# Shaping a minibinder for a PadR family regulator

The target is a PadR family transcriptional regulator from the Terrabacteria group, and the sequence may represent one domain of it.

Target sequence: MVLGTARKPVPELSRGVVEHCVLSLVRDEPSYAFEIVRVLGSRGLVTSEGTIYPLLARLRRDGLVSTIWRESDAGPPRRYYRITTAGRQILDTFVADWASFRDAVDALLPAATLNEVQ

The site has two main parts. One is a hairpin, with Trp69, Arg78, Arg79 and Tyr81 on its strands and a loop running from Glu71 to Pro77. The other is a helical surface bearing Phe34, Tyr53, Pro54, Ala57, Arg60 and Arg61.

The starting minibinder, 91 residues long: MKLFEILKKQKMSPKVAKFLLEDEEVKEFLILLEKSLKRKNPEKVLEGIKDLFVIDGEEEQLLEYENFSEEEAEEILEIYKNIVKEYIKEN

Predicted structure:
Amino acid sequence: MVLGTARKPVPELSRGVVEHCVLSLVRDEPSYAFEIVRVLGSRGLVTSEGTIYPLLARLRRDGLVSTIWRESDAGPPRRYYRITTAGRQILDTFVADWASFRDAVDALLPAATLNEVQ
Amino acid sequence: MKLFEILKKQKMSPKVAKFLLEDEEVKEFLILLEKSLKRKNPEKVLEGIKDLFVIDGEEEQLLEYENFSEEEAEEILEIYKNIVKEYIKEN
Repeated sequence: MVLGTARKPVPELSRGVVEHCVLSLVRDEPSYAFEIVRVLGSRGLVTSEGTIYPLLARLRRDGLVSTIWRESDAGPPRRYYRITTAGRQILDTFVADWASFRDAVDALLPAATLNEVQ
Repeated sequence: MKLFEILKKQKMSPKVAKFLLEDEEVKEFLILLEKSLKRKNPEKVLEGIKDLFVIDGEEEQLLEYENFSEEEAEEILEIYKNIVKEYIKEN
């Protein structure tokens, strides 16, 4: 189980970051919720599926993603999410600010980015 | 078309009926669901319907169950199963 290997608990300050990671994951190609959960879980950004579906609903309600139904190879149709123009603007702003924010925080914190030695 | 006519004959609570009969995204889903049922393996479509249900509240189903109680979500799921079964039986 990929989600079972993620860090716990997810830090509170990661909440806004996860929202933008979702926008990034659906930026170039639409994707469906289970795949989004799988990718975020594999990177330790979420610990359960229960955090992503409400986020997707909020992003859709706020107009940052839209959905389309697509046929699947076998089985019922599947809902895919794609970024909207408004979502892309939000993501682009975040990306532009992220490097400066990350560098500012890193300048004040001890170097511990690849913590596999302990 | 046929799937929507079968849906209209289902007994539904008022809130569920409004959702299933009037929501535009449900209509879009039903069009694609009927297309899926016309392919060679409609039993896989029926089998996959149960995966639309949220288990233990960990996730919303792709049909946006967050506005519905657990009982209403189960009602919706059963209605989808029933209309798919009826479609398969008739075709």

All structures and binding effects here, however plausible, are computed rather than measured. Each mutant is made from the best design so far and compared with it, and every mutation is in the binder.

## Around the hairpin loop

For binding to the target, is the F19Y mutant an upgrade or a downgrade?

Prediction: Neither; a sideways move. Position 19, in binder helix 2, makes no lasting target contact as phenylalanine or tyrosine, so the added hydroxyl presumably has nothing to engage. Phe19 stays.

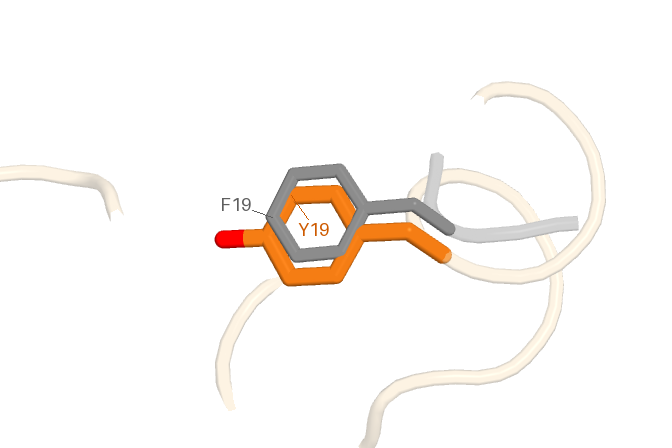
F19Y, with the old side chain gray and the new one orange; target residues, blue in close-ups, are too distant to appear here. These views use one predicted model apiece and draw its polar contacts as dashes; the text counts only contacts that most of the models share.

How do L32Y, S36A and I49A together look for binding?

Prediction: Poor; binding deteriorates sharply, and the mutant is dropped. Beforehand, binder Leu32 rests against target Trp69, Arg70 and Pro77, Ser36 grazes the target loop, and Ile49 meets its Pro76. The mutant cannot be placed reliably on the target. Tyrosine may crowd one spot while alanine hollows out another, but their effects cannot be separated.

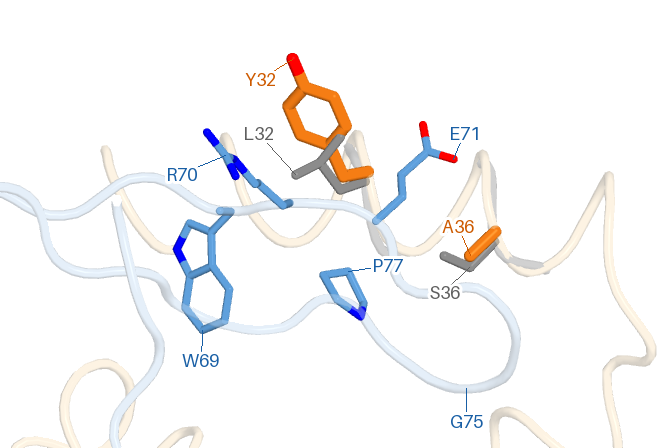
L32Y and S36A laid onto the earlier pose, with target Trp69, Arg70, Glu71, Gly75 and Pro77.

Would R39Y tighten or loosen the grip on the target?

Prediction: Tighten it greatly, making this the best design so far. Arg39, in binder helix 3, forms a salt bridge with target Glu71 and a hydrogen bond to the Ser72 backbone. Tyrosine holds no steady contact, but the binder shifts. Its Lys40 takes over target Glu71, its Asp56 pairs with Arg78, and its Glu58 lies against Trp69. The benefit seems to come from this repositioning.

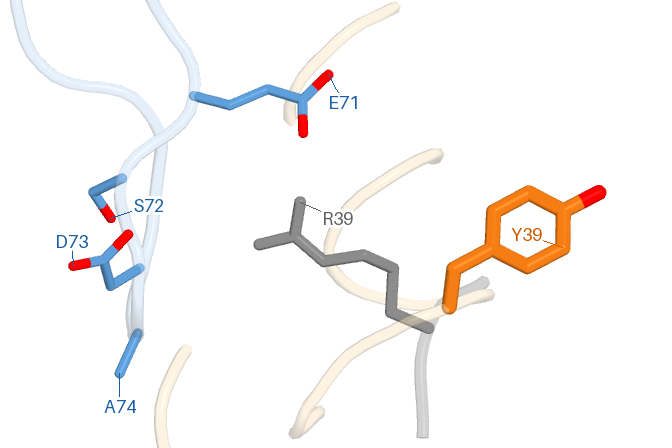
R39Y beside target Glu71, Ser72, Asp73 and Ala74.

How does V45I change affinity for the target?

Prediction: Probably lowers it a great deal, so Val45 stays. Both side chains, in binder helix 4, touch target Gly75 and Pro76, yet the pose moves. Binder Leu52 slides from target Trp69 to Pro76, Ile55 loses its hydrogen bond to target Tyr53, and Asp56 loses target Arg78. New hydrogen bonds from binder Glu25 to target Thr67 and Trp69 apparently fail to compensate.

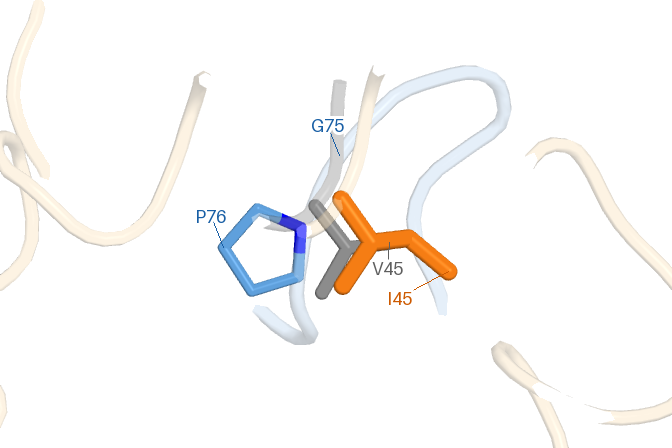
V45I beside target Gly75 and Pro76.

## Across the helical surface and the hairpin

What is the effect of G48L, L52F and Y65W on binding?

Prediction: Negative, and strongly so. Before the change, binder Gly48 skims target Pro76, Leu52 leans on target Trp69, and Tyr65 lies against target Arg60 and Arg61. Afterward no dependable pose emerges. All three residues grow, so crowding is plausible, though no single culprit can be named. None is kept.

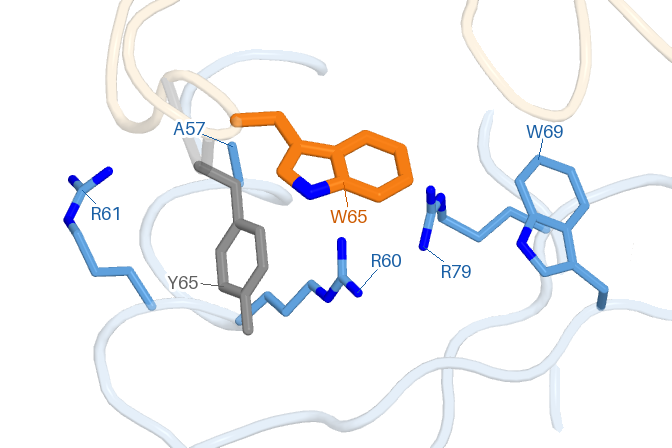
Y65W laid onto the earlier pose, with target Ala57, Arg60, Arg61, Trp69 and Arg79.

With Y65H, does the binder become less sticky toward the target?

Prediction: No, about equally sticky, and Tyr65 stays. Histidine at this helix 5 position lies against target Arg60 and Arg61 as tyrosine does, suggesting that a smaller flat ring suffices. Binder Asp56 gains a hydrogen bond to the target Phe34 backbone, while binder Glu64 loses one to Arg61.

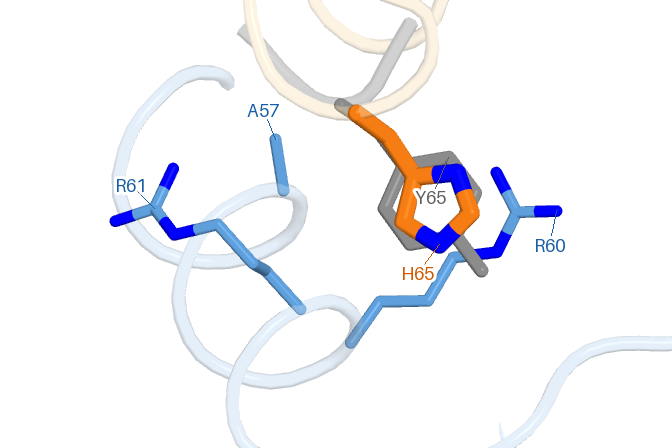
Y65H with target Ala57, Arg60 and Arg61.

Is the E60L mutant an upgrade or a downgrade for binding?

Prediction: A large downgrade, and it is discarded. Glu60, in binder helix 5, fits against target Tyr53 and Pro54, whereas leucine finds no stable partner. In the shifted pose, binder Val54 and Leu63 reach Tyr53, but Ile49 leaves target Pro76 and Ile55 leaves target Phe34 and Tyr53. A glutamate can contribute packing, and a greasier residue need not replace it.

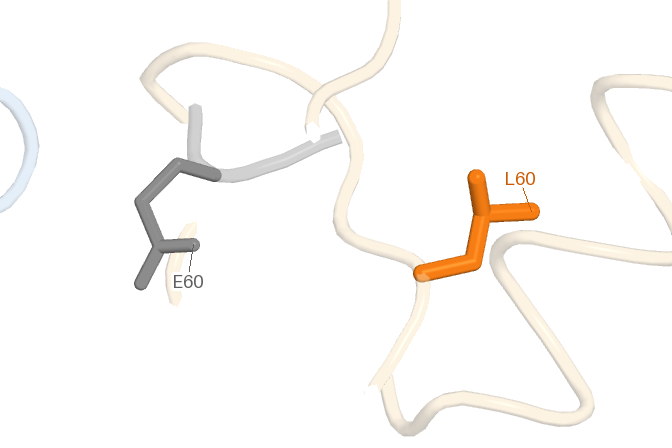
E60L, with the old binder laid onto the new pose and no target residue near enough to draw.

How does V45M look for binding?

Prediction: Unremarkable, with binding about unchanged, so Val45 stays. Methionine covers target Gly75 and Pro76 as valine does. Its flexible, unbranched chain may accommodate extra bulk in a way that the stiffer isoleucine cannot.

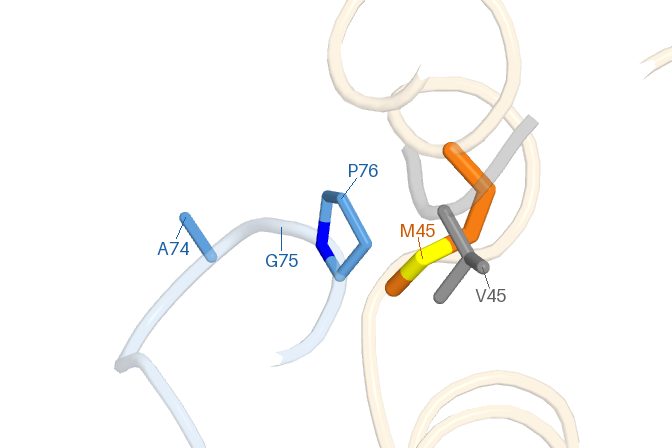
V45M with target Ala74, Gly75 and Pro76.

## The periphery and the polar contacts

Would K50I, E59W and K81I together tighten or loosen the grip?

Prediction: Tighten it, and all three join R39Y in the best design so far. These positions, in binder helices 4, 5 and 6, have no persistent target contact before or after. The one addition is a hydrogen bond from binder Asp56 to the target Phe34 backbone. That bond also appears with Y65H to no net benefit, so the contacts leave this gain unexplained, and no single mutation can claim it.

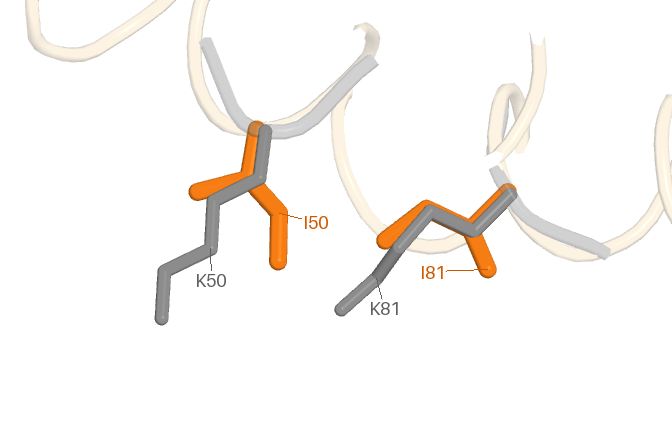
K50I and K81I, with no target residue close enough to show.

How do I55K, D56S and Y65E change affinity?

Prediction: They probably lower it steeply, and are not kept. In binder helix 4, Asp56 bonds to target Arg78 and the Phe34 backbone, while serine only brushes target Ala33 and Tyr53. Lys55 retains the backbone hydrogen bond to Tyr53. Glu65 still meets target Arg60 and Arg61 and bonds to the latter's backbone, as binder Glu64 loses its own bond there. Losing the aspartate may matter, but it is not tested alone.

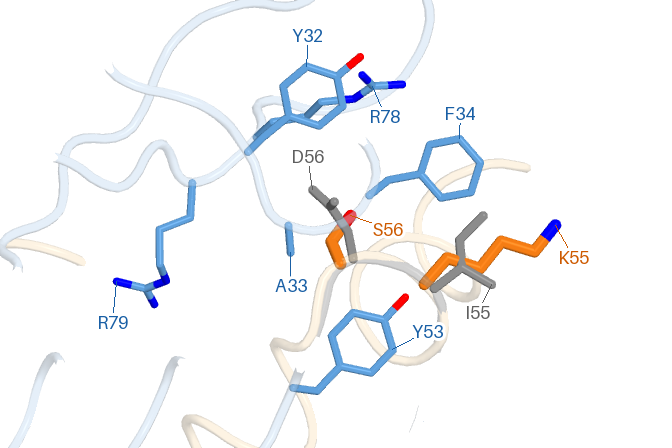
D56S and I55K with target Tyr32, Ala33, Phe34, Tyr53, Arg78 and Arg79.

What does K35Y do to binding?

Prediction: Neutral, so Lys35 stays. This helix 3 lysine lies along target Glu71 and forms a salt bridge with it, whereas tyrosine hardly reaches it. The bridge from binder Asp56 to target Arg78 also disappears. Binder Lys40 pairs with Glu71 too, which may make Lys35 dispensable.

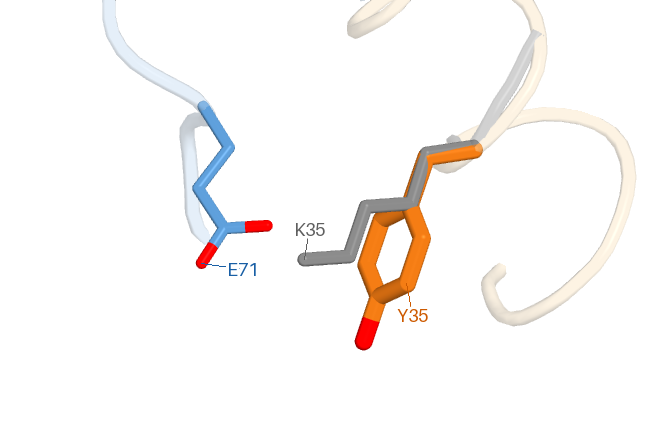
K35Y next to target Glu71.

Does L52M make the binder less sticky toward the target?

Prediction: No, it is about as sticky, and Leu52 stays. This helix 4 position trades target Trp69 for Pro76, and binder Gln61 gains packing against target Tyr81. One nonpolar contact seems to stand in for another.

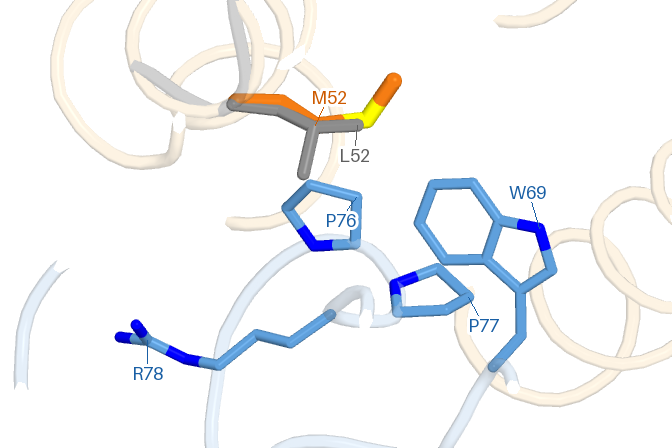
L52M with target Trp69, Pro76, Pro77 and Arg78.

## The arginine pair and the loop tip

Is the mutant with I55K, D56G and Y65E an upgrade or a downgrade?

Prediction: A downgrade, and it is set aside. Gly56 gives up the aspartate's bonds to target Phe34 and Arg78, although Lys55 now touches Phe34 and bonds to it backbone to backbone. Glu65 again meets target Arg60 and Arg61, while binder Glu64 loses its Arg61 bond and Leu52 moves from target Trp69 to Pro76. The predicted loss is milder than with serine at 56, perhaps because glycine lets its neighbour recover Phe34.

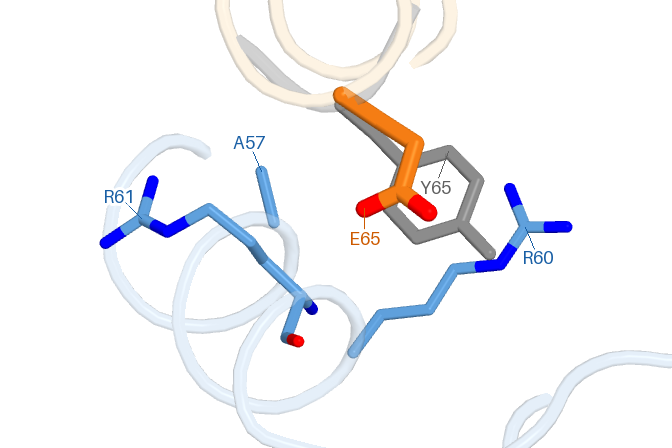
Y65E with target Ala57, Arg60 and Arg61.

How does V45A look for binding?

Prediction: Unremarkable, with little change, so Val45 stays. Alanine only skims target Gly75 and Pro76, which valine covers. Binder Lys35 loses packing with target Glu71, and Asp56 loses its bridge to target Arg78. A new hydrogen bond from binder Ser36 to the Gly75 backbone may offset these losses.

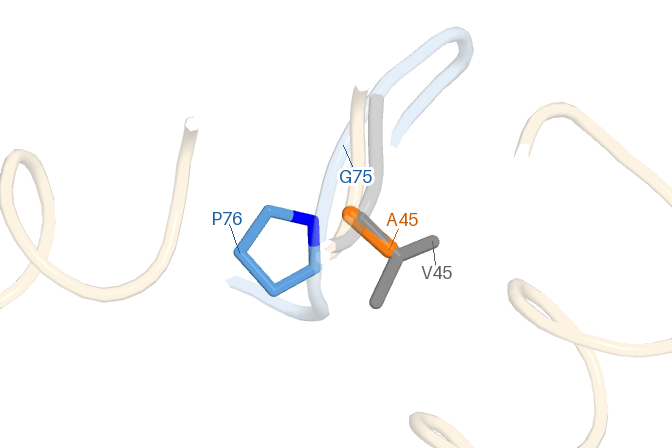
V45A beside target Gly75 and Pro76.

Would F29Y, K44M and E64D tighten or loosen the grip?

Prediction: Loosen it, so none is kept. Tyr29 preserves the phenylalanine's contacts with target Trp69 and Pro77. Met44 settles on target Ala74, where lysine only grazes Gly75 and Pro76. Asp64 keeps the backbone hydrogen bond with target Arg61 but loses Pro54. Its shorter reach is one possible cause among three changes.

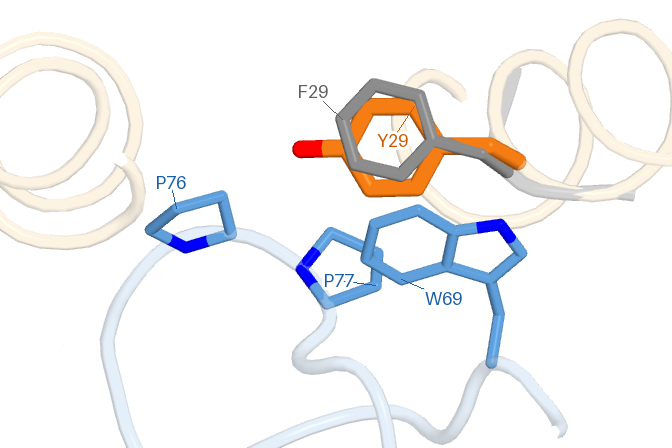
F29Y with target Trp69, Pro76 and Pro77.

How do V45I, Q61E and Y65D change affinity?

Prediction: They probably lower it, and the mutant is dropped. Binder Gln61 touches target Ala57 and Arg79 and hydrogen-bonds to Arg60 and Tyr81; glutamate keeps these partners, now with a salt bridge to Arg60. Asp65 also pairs with Arg60 but loses the tyrosine's contact with target Arg61, and binder Glu64 loses its bond there. Ile45 still meets the loop tip. Added salt bridges do not ensure a gain, although V45I, unfavorable alone earlier, may mask their effect.

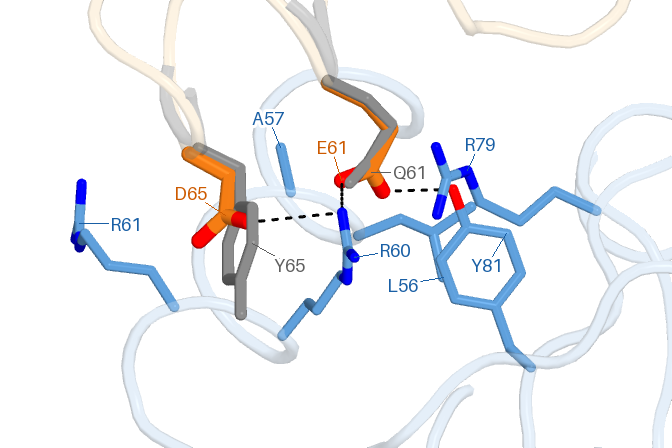
Q61E and Y65D with target Leu56, Ala57, Arg60, Arg61, Arg79 and Tyr81.

What is the effect of V45I, I55K and Y65E on binding?

Prediction: Negative, and none is carried forward. Ile45 keeps target Gly75 and Pro76, Lys55 keeps the backbone bond to target Tyr53, and Glu65 keeps target Arg60 and Arg61 while adding a bond to the Arg61 backbone. These contacts do not explain the decline, and V45I is again only a suspect.

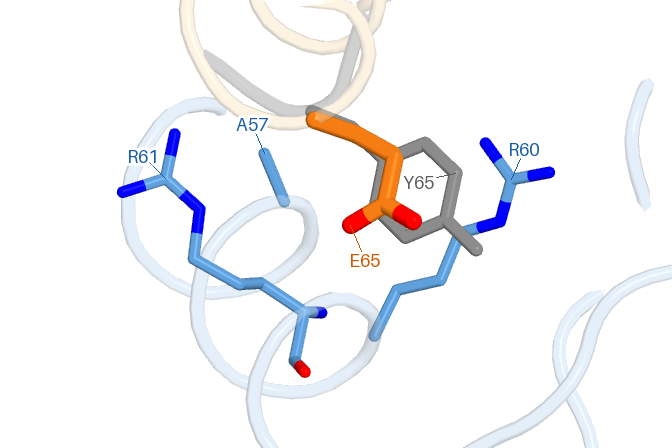
Y65E alongside target Ala57, Arg60 and Arg61.

## The whole interface

The best design overall carries R39Y, K50I, E59W and K81I. It is predicted to bind far better than the starting design, with a confidently modelled interface.

Final sequence: MKLFEILKKQKMSPKVAKFLLEDEEVKEFLILLEKSLKYKNPEKVLEGIIDLFVIDGEWEQLLEYENFSEEEAEEILEIYINIVKEYIKEN

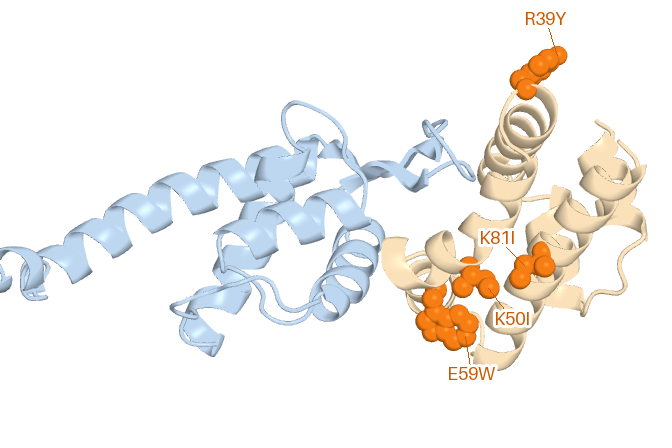
The final complex, with the target pale blue, the binder pale orange and side chains that differ from the start as orange spheres.

At the hairpin, the predictions favor a nonpolar face: binder Phe29, Leu32, Leu33, Val45, Ile49 and Leu52 cover target Trp69 and the Gly75 to Pro77 stretch. Position 45 tolerates alanine or methionine, and position 52 tolerates methionine.

Around this face, the favored design matches the target's charges. Binder Glu25 pairs with target Arg60 and Arg79, Asp56 with Arg78, and Glu58 with Arg79, while Lys40 and the replaceable Lys35 meet target Glu71. On the helical surface, it uses a backbone hydrogen bond at binder position 55, glutamates at 60 and 64 against target Pro54, a hydrogen-bonding glutamine at 61, and tyrosine at 65, where histidine does about as well.

The predictions argue against isoleucine at 45 and leucine at 60. Less specifically, they disfavor combinations that enlarge binder Leu32 or Gly48 and Leu52, remove Asp56, shorten Glu64, or make position 65 acidic. They also reward looking beyond direct contacts: none of the four retained mutations steadily touches the target, and the largest predicted gain, from tyrosine at 39, comes with a change in how the binder sits.